# Varying a minibinder against a bacterial Panacea domain protein

Our target is a bacterial antitoxin SocA-like Panacea domain-containing protein.

Target sequence: MARVNDVARYILERSGGHMSTMKLQKLAYYSQAWSLVWDEKPLFSSRIEAWANGPVTRDLYKAHRGQFNAEINMFPGDSGNLNSDEKETIDTVLGAYGHLSGQQLSDLSHSERPWREARTNVPEGAPSTNEVSPEVMQDFYSAMHSSGME

Starting minibinder sequence: MTPEEQLKKLGAEVKKVLKNNDKDIKEVIKNLIEFKKNVKDSDLVESTKFIFYELYEDAKDDFEKLDDENERAQKIKKAEELLLEIIEYFDKKQ

This is the structural model for those sequences.
């Protein structure tokens, strides 16, 4: 199981070395989501929270807090700690989602059950650190995978 | 002044407003509007909102240390109201 900072460094390395912090957070989220589906295990152990701007890992946020743009040197990790299966998962996510902006990815996550369910009792726009359930993620994205693969 | 320097200054003002429960946020709003004019990228605008939510959580943590249950609840509620007002102005088209 990888650390989320190792994942972030790999995402950045594969994406030209920088991107908005919004986009990085969402690509890390979708990497976790699809690891739960394809590998039936989490990519990283960090908790994902249902912030107003979409799913966020607080551990990753600690590395980029106060910044607009994510740069490789902000993240204390090593992409060399990822095995080939973990890299394949992230590469596949980048292929499917990497063309979308951070705002588009945020909007997408807002339309999906895992984020929405975590915010059931939260007023629109209000702060929340409620957990996005890995079980709900696995169930939702598995169902999406089954209906979309055909 | 770079957008990053502007954000640092704006963040200090937002932090003060939230921690003091300061109802007069007109200087913060003025600086929000000026900052948003300089940042065109929607991803960077949304990233700025991370910072405002962080500042709210810091204020909430401070208020949770208060002994008086009613004062604690009032200050946390006020800080949330101020945050939501700041976010509302920040999300308005300029």
């Amino acid at each position: 199981m990888a650390r989320v900072n190792d994942v972030a460094r790999y995402i950045l390395e594969r994406s030209g070395g920088h991107m908005s912090t919004m986009k990085l957070q969402k690509l890390a989220y979708y990497s976790q989501a699809w690891s739960l589906v394809w590998d039936e295990k989490p990519l990283f152990s960090s908790r994902i929270e249902a912030w107003a701007n979409g799913p966020v890992t607080r551990d990753l946020y600690k590395a980029h807090r106060g910044q607009f743009n994510a740069e490789i040197n902000m993240f204390p990790g090593d992409s060399g700690n990822l095995n080939s299966d973990e890299k394949e998962t992230i590469d596949t996510v980048l292929g499917a989602y990497g063309h979308l902006s951070g705002q588009q990815l945020s909007d997408l996550s807002h339309s999906e059950r895992p984020w929405r369910e975590a915010r059931t009792n939260v007023p629109e726009g209000a702060p929340s650190t409620n957990e996005v359930s890995p079980e709900v993620m696995q169930d939702f994205y598995s169902a999406m995978h089954s209906s979309g693969m055909e | 002044m770079t957008p990053e320097e502007q954000l640092k200054k704006l963040g200090a003002e937002v932090k003060k407003v939230l921690k003091n429960n300061d109802k007069d946020i007109k200087e913060v709003i003025k600086n929000l509007i000026e900052f948003k004019k300089n940042v065109k990228d929607s991803d960077l605008v949304e990233s700025t909102k991370f910072i405002f939510y962080e500042l709210y959580e810091d204020a909430k943590d401070d208020f949770e240390k208060l002994d008086d249950e009613n004062e604690r609840a009032q200050k946390i509620k006020k800080a949330e109201e101020l945050l939501l007002e700041i976010i509302e102005y920040f999300d308005k088209k300029q």

Every structure here, and every gain, loss or tie, is a computational estimate rather than a measurement.

## 1. Glu46Asp and Phe50Lys

Assuming the binder acquires Glu46Asp and Phe50Lys, we predict a less stable complex. Both positions lie on its third helix. At the start, Glu46 rests against the target's Met22 and Gln103 and hydrogen-bonds to Asn53, while Phe50 nestles among the target's Met22, Trp51, Val56, Tyr61 and His64.

This candidate cannot be placed reliably on the target. A charged lysine plausibly suits that largely nonpolar pocket poorly, but we cannot separate the two replacements.

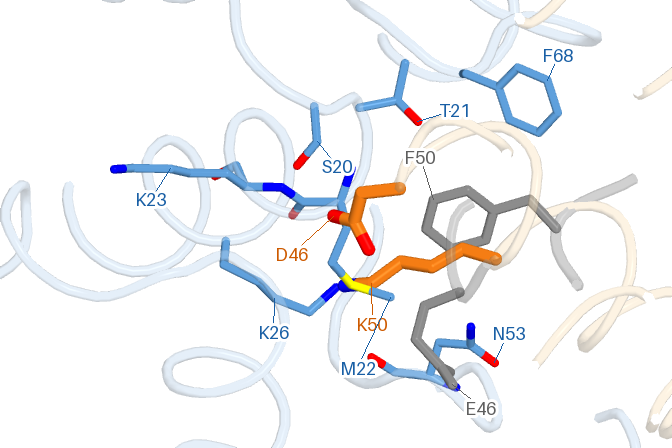
Phe50Lys and Glu46Asp are laid onto the earlier pose, with old side chains gray, new ones orange, and target residues including Met22 and Asn53 blue. Throughout, dashed lines are the polar contacts of just the one model drawn; the text goes by what most predictions agree on, which may be fewer bonds.

## 2. Glu46Ser

Versus the best design so far, still our starting sequence, the Glu46Ser variant is predicted to bind about equally well. Serine gives up the target's Met22 and Asn53 but makes a hydrogen bond to Gln103, perhaps an even trade. We keep the starting design.

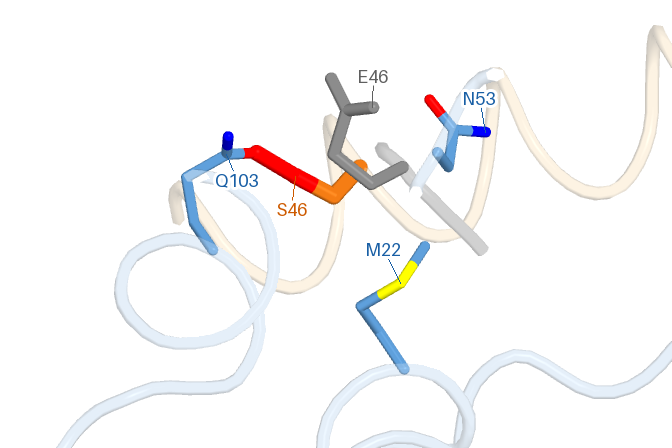
Here is Glu46Ser beside the target's Met22, Asn53 and Gln103.

## 3. Phe50Thr and Asp58Gln

Taken together, Phe50Thr and Asp58Gln appear to disfavor predicted binding. The binder's Asp58, farther along helix 3, only grazes the target's Arg65, whereas Phe50 fills a pocket. That makes the missing ring our likelier suspect, although we have no trustworthy bound structure to inspect.

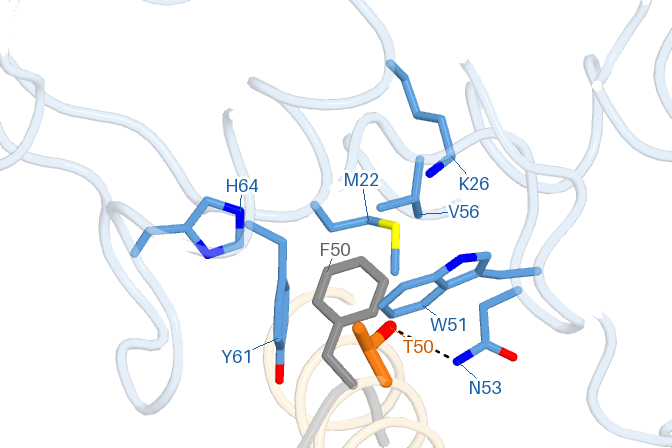
Phe50Thr appears with the target's Met22, Trp51, Val56, Tyr61 and His64.

## 4. Asp43Phe and Tyr53Thr

If the binder takes on Asp43Phe and Tyr53Thr, we expect a less stable complex. Asp43, early in helix 3, hydrogen-bonds to the target's Ser20 and the backbone of Gly102 and Gln103. The binder's Tyr53 lies against the target's Ala52 and Pro127 and bonds to the backbone of Gly125.

Phenylalanine cannot make aspartate's hydrogen bonds, and threonine lacks tyrosine's reach. Either could matter, but how this candidate docks is uncertain.

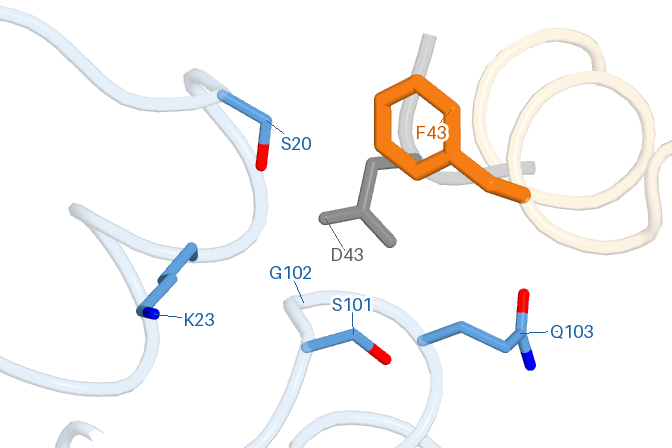
We see Asp43Phe with the target's Ser20, Ser101, Gly102 and Gln103.

## 5. Ser42Pro

Against the best design so far, the Ser42Pro variant is predicted to be a far stronger binder. Yet proline, like serine, merely brushes the target's Gln103, so direct contact does not explain the gain.

Proline restricts the backbone, and near the beginning of helix 3 it may help position what follows. Indeed, the binder's Phe50, Tyr53 and Glu54 gain interactions with the target's Thr21, Trp51 and Tyr61, respectively, although some other contacts disappear. We carry Pro42 forward.

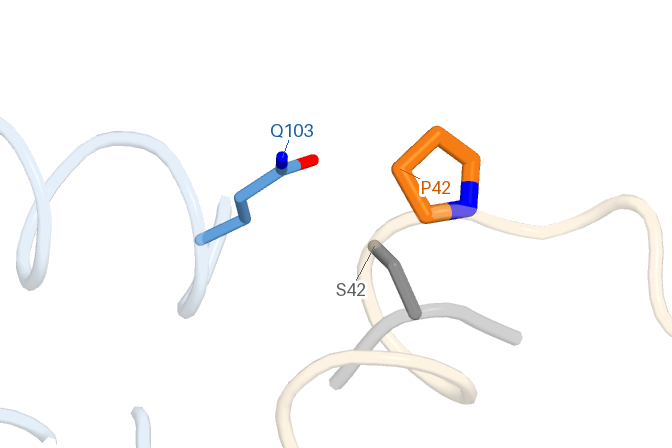
Ser42Pro is shown beside the target's Gln103.

## 6. Leu7Ala and Glu46Ser

As a pair, Leu7Ala and Glu46Ser appear to favor modelled binding. On helix 1, Leu7 hardly meets the target's Phe68, while the smaller alanine settles against it. Ser46 again trades the target's Met22 and Asn53 for a hydrogen bond to Gln103.

It is tempting to credit alanine, since Glu46Ser was about neutral earlier, but that design lacked Pro42. We keep both replacements.

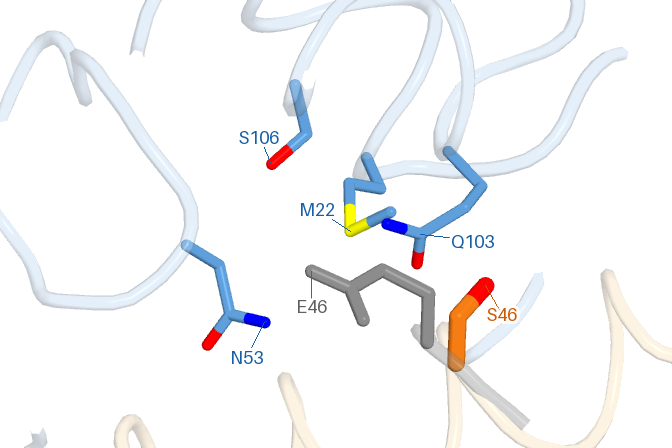
Glu46Ser appears with the target's Met22, Asn53, Gln103 and Ser106.

## 7. Phe50Leu and Tyr53Leu

Give the binder Phe50Leu and Tyr53Leu, and the computed complex becomes far less stable. Leu50 still touches the target's Met22 and Trp51 but misses Asn53, Val56 and His64. Leu53 loses the target loop carrying Gly125 and Pro127. Being hydrophobic seems insufficient for this pair, and the reach and flatness of the rings probably matter.

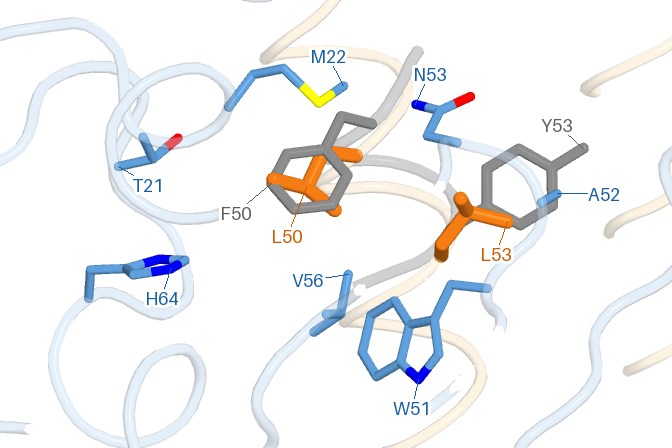
Here are Phe50Leu and Tyr53Leu with the target's Met22, Trp51, Ala52, Val56 and His64.

## 8. Thr48Tyr and Tyr53Glu

Compared with the best design so far, the candidate with Thr48Tyr and Tyr53Glu is expected to bind far more weakly. Position 48, on helix 3, touches the target's Phe68 either way. Glu53 finds hydrogen bonds to the target's Ala52 and Asn53 but lets go of Gly125 and Pro127. The new bonds may not repay that loss, though extra bulk at position 48 could also contribute.

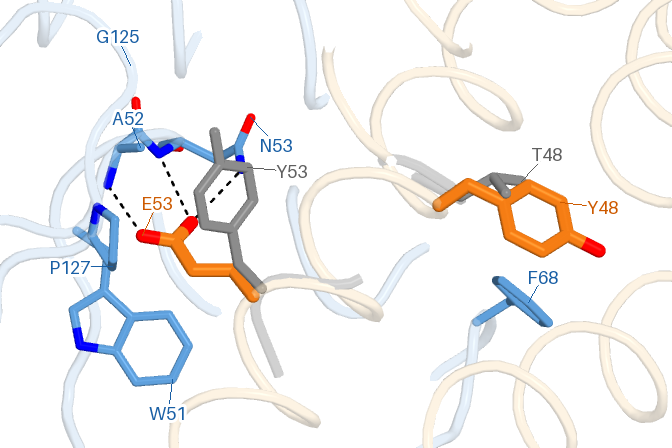
Tyr53Glu and Thr48Tyr are drawn with the target's Ala52, Asn53, Phe68, Gly125 and Pro127.

## 9. Asp43Tyr and Glu54Asn

In combination, Asp43Tyr and Glu54Asn are predicted to disfavor binding. Tyr43 leans on the target's Ser20 but forfeits aspartate's hydrogen bond to Ser101. Farther along helix 3, Asn54 keeps the target's Tyr61 and Gly66, yet loses glutamate's contact with Trp51 and its bond to His64. The binder's Asp58 also loses a bond to the target's Tyr61, so a thinner polar network may be responsible.

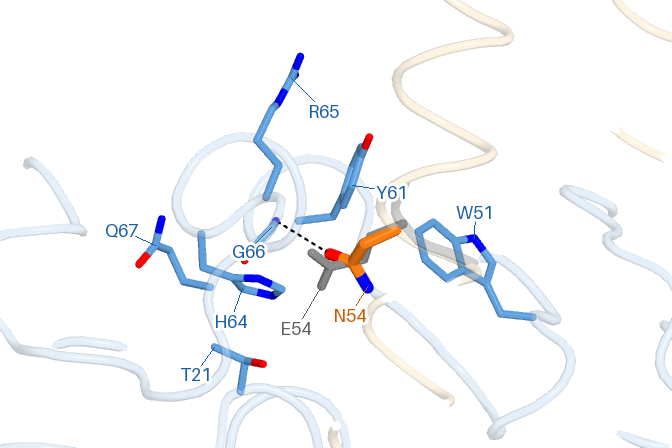
We see Glu54Asn with the target's Trp51, Tyr61, His64 and Gly66.

## 10. Val17Met and Ser47Gln

Assuming the binder acquires Val17Met and Ser47Gln, we predict a more stable complex. Position 17, on helix 1, has no lasting target contact before or after. On helix 3, Ser47 only skims the surface, but glutamine hydrogen-bonds to the target's Ser20, Thr21 and the backbone of Met22, and rests against Phe68.

The longer polar side chain offers a plausible explanation, though it is never tested alone. Both replacements go forward.

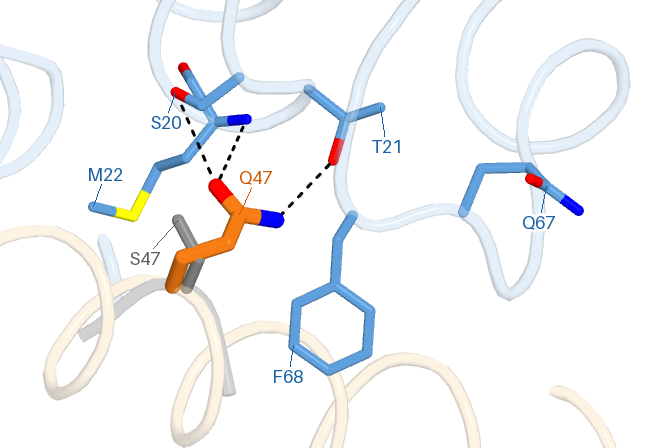
Ser47Gln appears with the target's Ser20, Thr21, Met22 and Phe68.

## 11. Ser46Met and Glu54Gly

Versus the best design so far, the candidate with Ser46Met and Glu54Gly is modelled as about an equally good binder. Methionine keeps the target's Gln103 and adds Met22. Glycine abandons the target's Trp51, His64 and Gly66, leaving a hydrogen bond from its own backbone to Tyr61. Added packing may offset that loss, or neither change may matter much. We adopt neither.

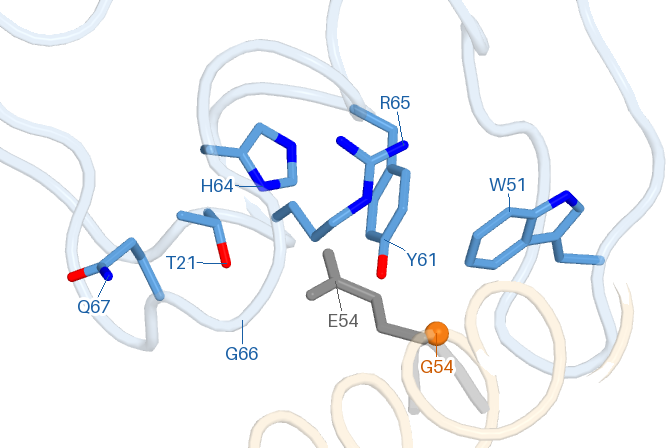
Glu54Gly is shown with the target's Trp51, Tyr61, His64 and Gly66.

## 12. Phe50Trp

Taken on its own, Phe50Trp appears to strongly disfavor predicted binding. The larger ring picks up the target's Gln25 but loses Thr21, Trp51 and His64. Notice the neighbors, too: the binder's Gln47 and Glu54 lose their bonds to the target's Ser20 and His64, respectively. Tryptophan seems too bulky to sit as phenylalanine does.

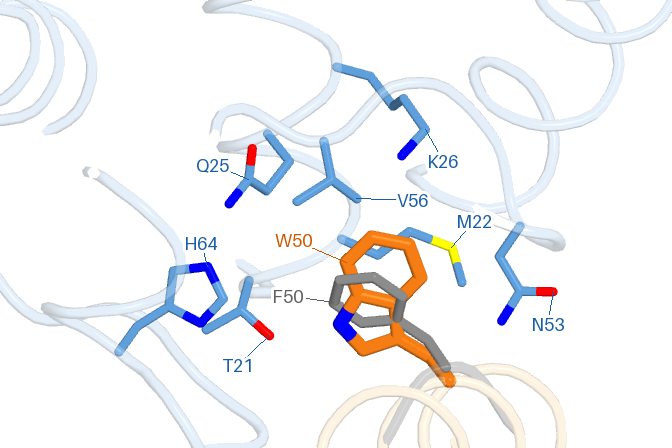
Here is Phe50Trp with the target's Thr21, Met22, Gln25, Val56 and His64.

## 13. Phe50Thr

If the binder receives Phe50Thr alone, we expect a far less stable complex. All the ring's packing gives way to a hydrogen bond with the target's Asn53, and the binder's Gln47 and Glu54 again lose bonds. Threonine probably leaves the pocket underfilled, suggesting that this site selects for both size and shape.

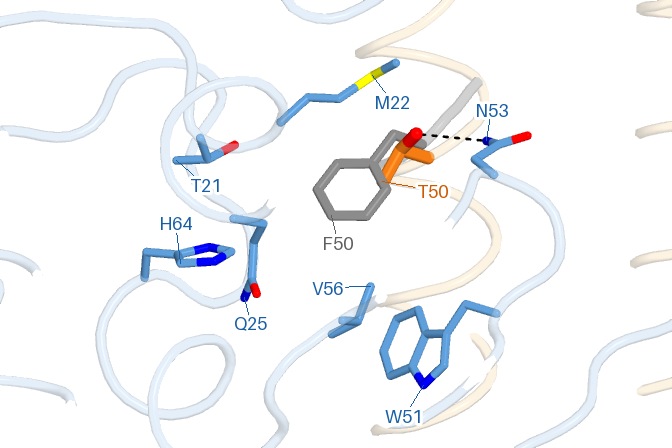
Phe50Thr is drawn with the target's Met22, Trp51, Asn53, Val56 and His64.

## 14. Ala7Tyr

Next to the best design so far, the Ala7Tyr variant is predicted to be the weaker binder. Like alanine, tyrosine touches the target's Phe68, and it adds bonds to the backbone of Gly66 and Phe68. However, the binder's Lys8 and Gln47 part from the target's Phe68 and Ser20, respectively. Perhaps the bulky ring prevents a close approach.

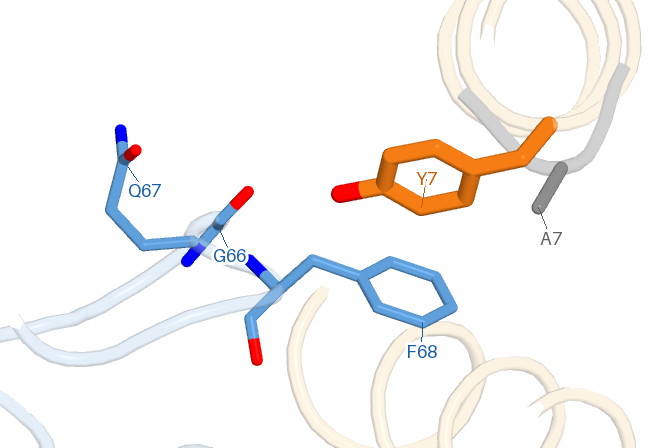
We see Ala7Tyr beside the target's Gly66, Gln67 and Phe68.

## 15. Met17Leu and Ser46Glu

Taken together, Met17Leu and Ser46Glu appear roughly neutral for computed binding. Position 17 still makes no steady contact. Glu46 stays against the target's Gln103 and recovers the bond to Asn53, without evident benefit. This fits a tolerant position, and we keep neither replacement.

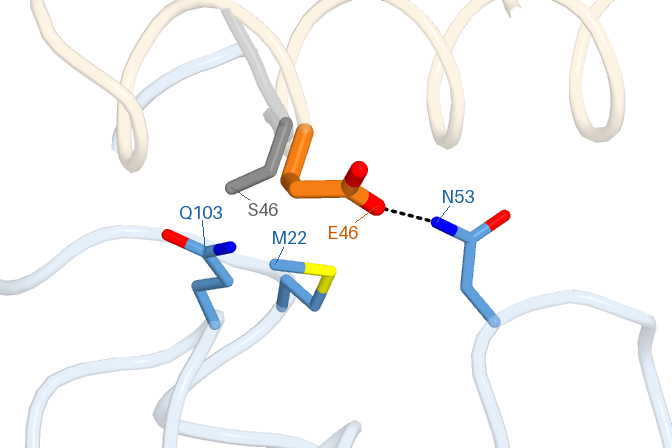
Ser46Glu appears with the target's Met22, Asn53 and Gln103.

## What this target wants

The best design overall is candidate 10, predicted to bind far better than the start. It carries Leu7Ala, Val17Met, Ser42Pro, Glu46Ser and Ser47Gln.

Final sequence: MTPEEQAKKLGAEVKKMLKNNDKDIKEVIKNLIEFKKNVKDPDLVSQTKFIFYELYEDAKDDFEKLDDENERAQKIKKAEELLLEIIEYFDKKQ

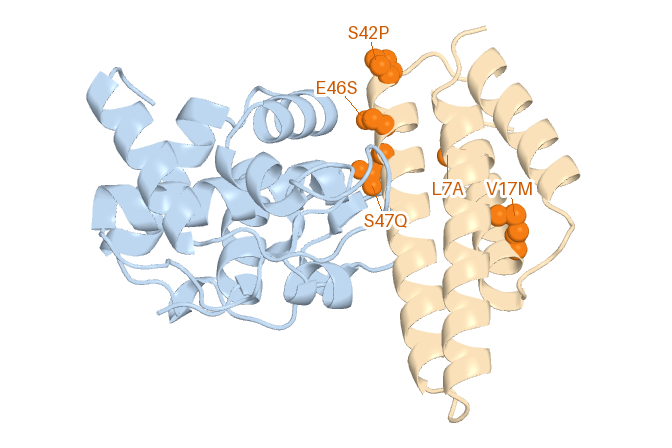
The whole final complex shows the target in pale blue and the binder in pale orange, with side chains that differ from the start as orange spheres.

The predictions favor an interface carried by binder helix 3, with proline at position 42 near its beginning. They favor phenylalanine at 50 for the target's pocket around Met22, Trp51 and Val56. Less directly, from paired replacements, they support tyrosine at 53 reaching the target's Gly125 and Pro127, glutamine at 47 bonding to the target's Ser20 and Thr21, and aspartate at 43. On helix 1, a small alanine at 7 suits the target's Phe68.

Binder position 46 seems to accept serine, glutamate or methionine, while the evidence on Glu54 is mixed. The predictions discourage resizing Phe50 or putting tyrosine at 7, and every candidate that replaces Asp43 or Tyr53 fares worse. In these models, a new hydrogen bond is no assurance of better binding when it costs existing packing.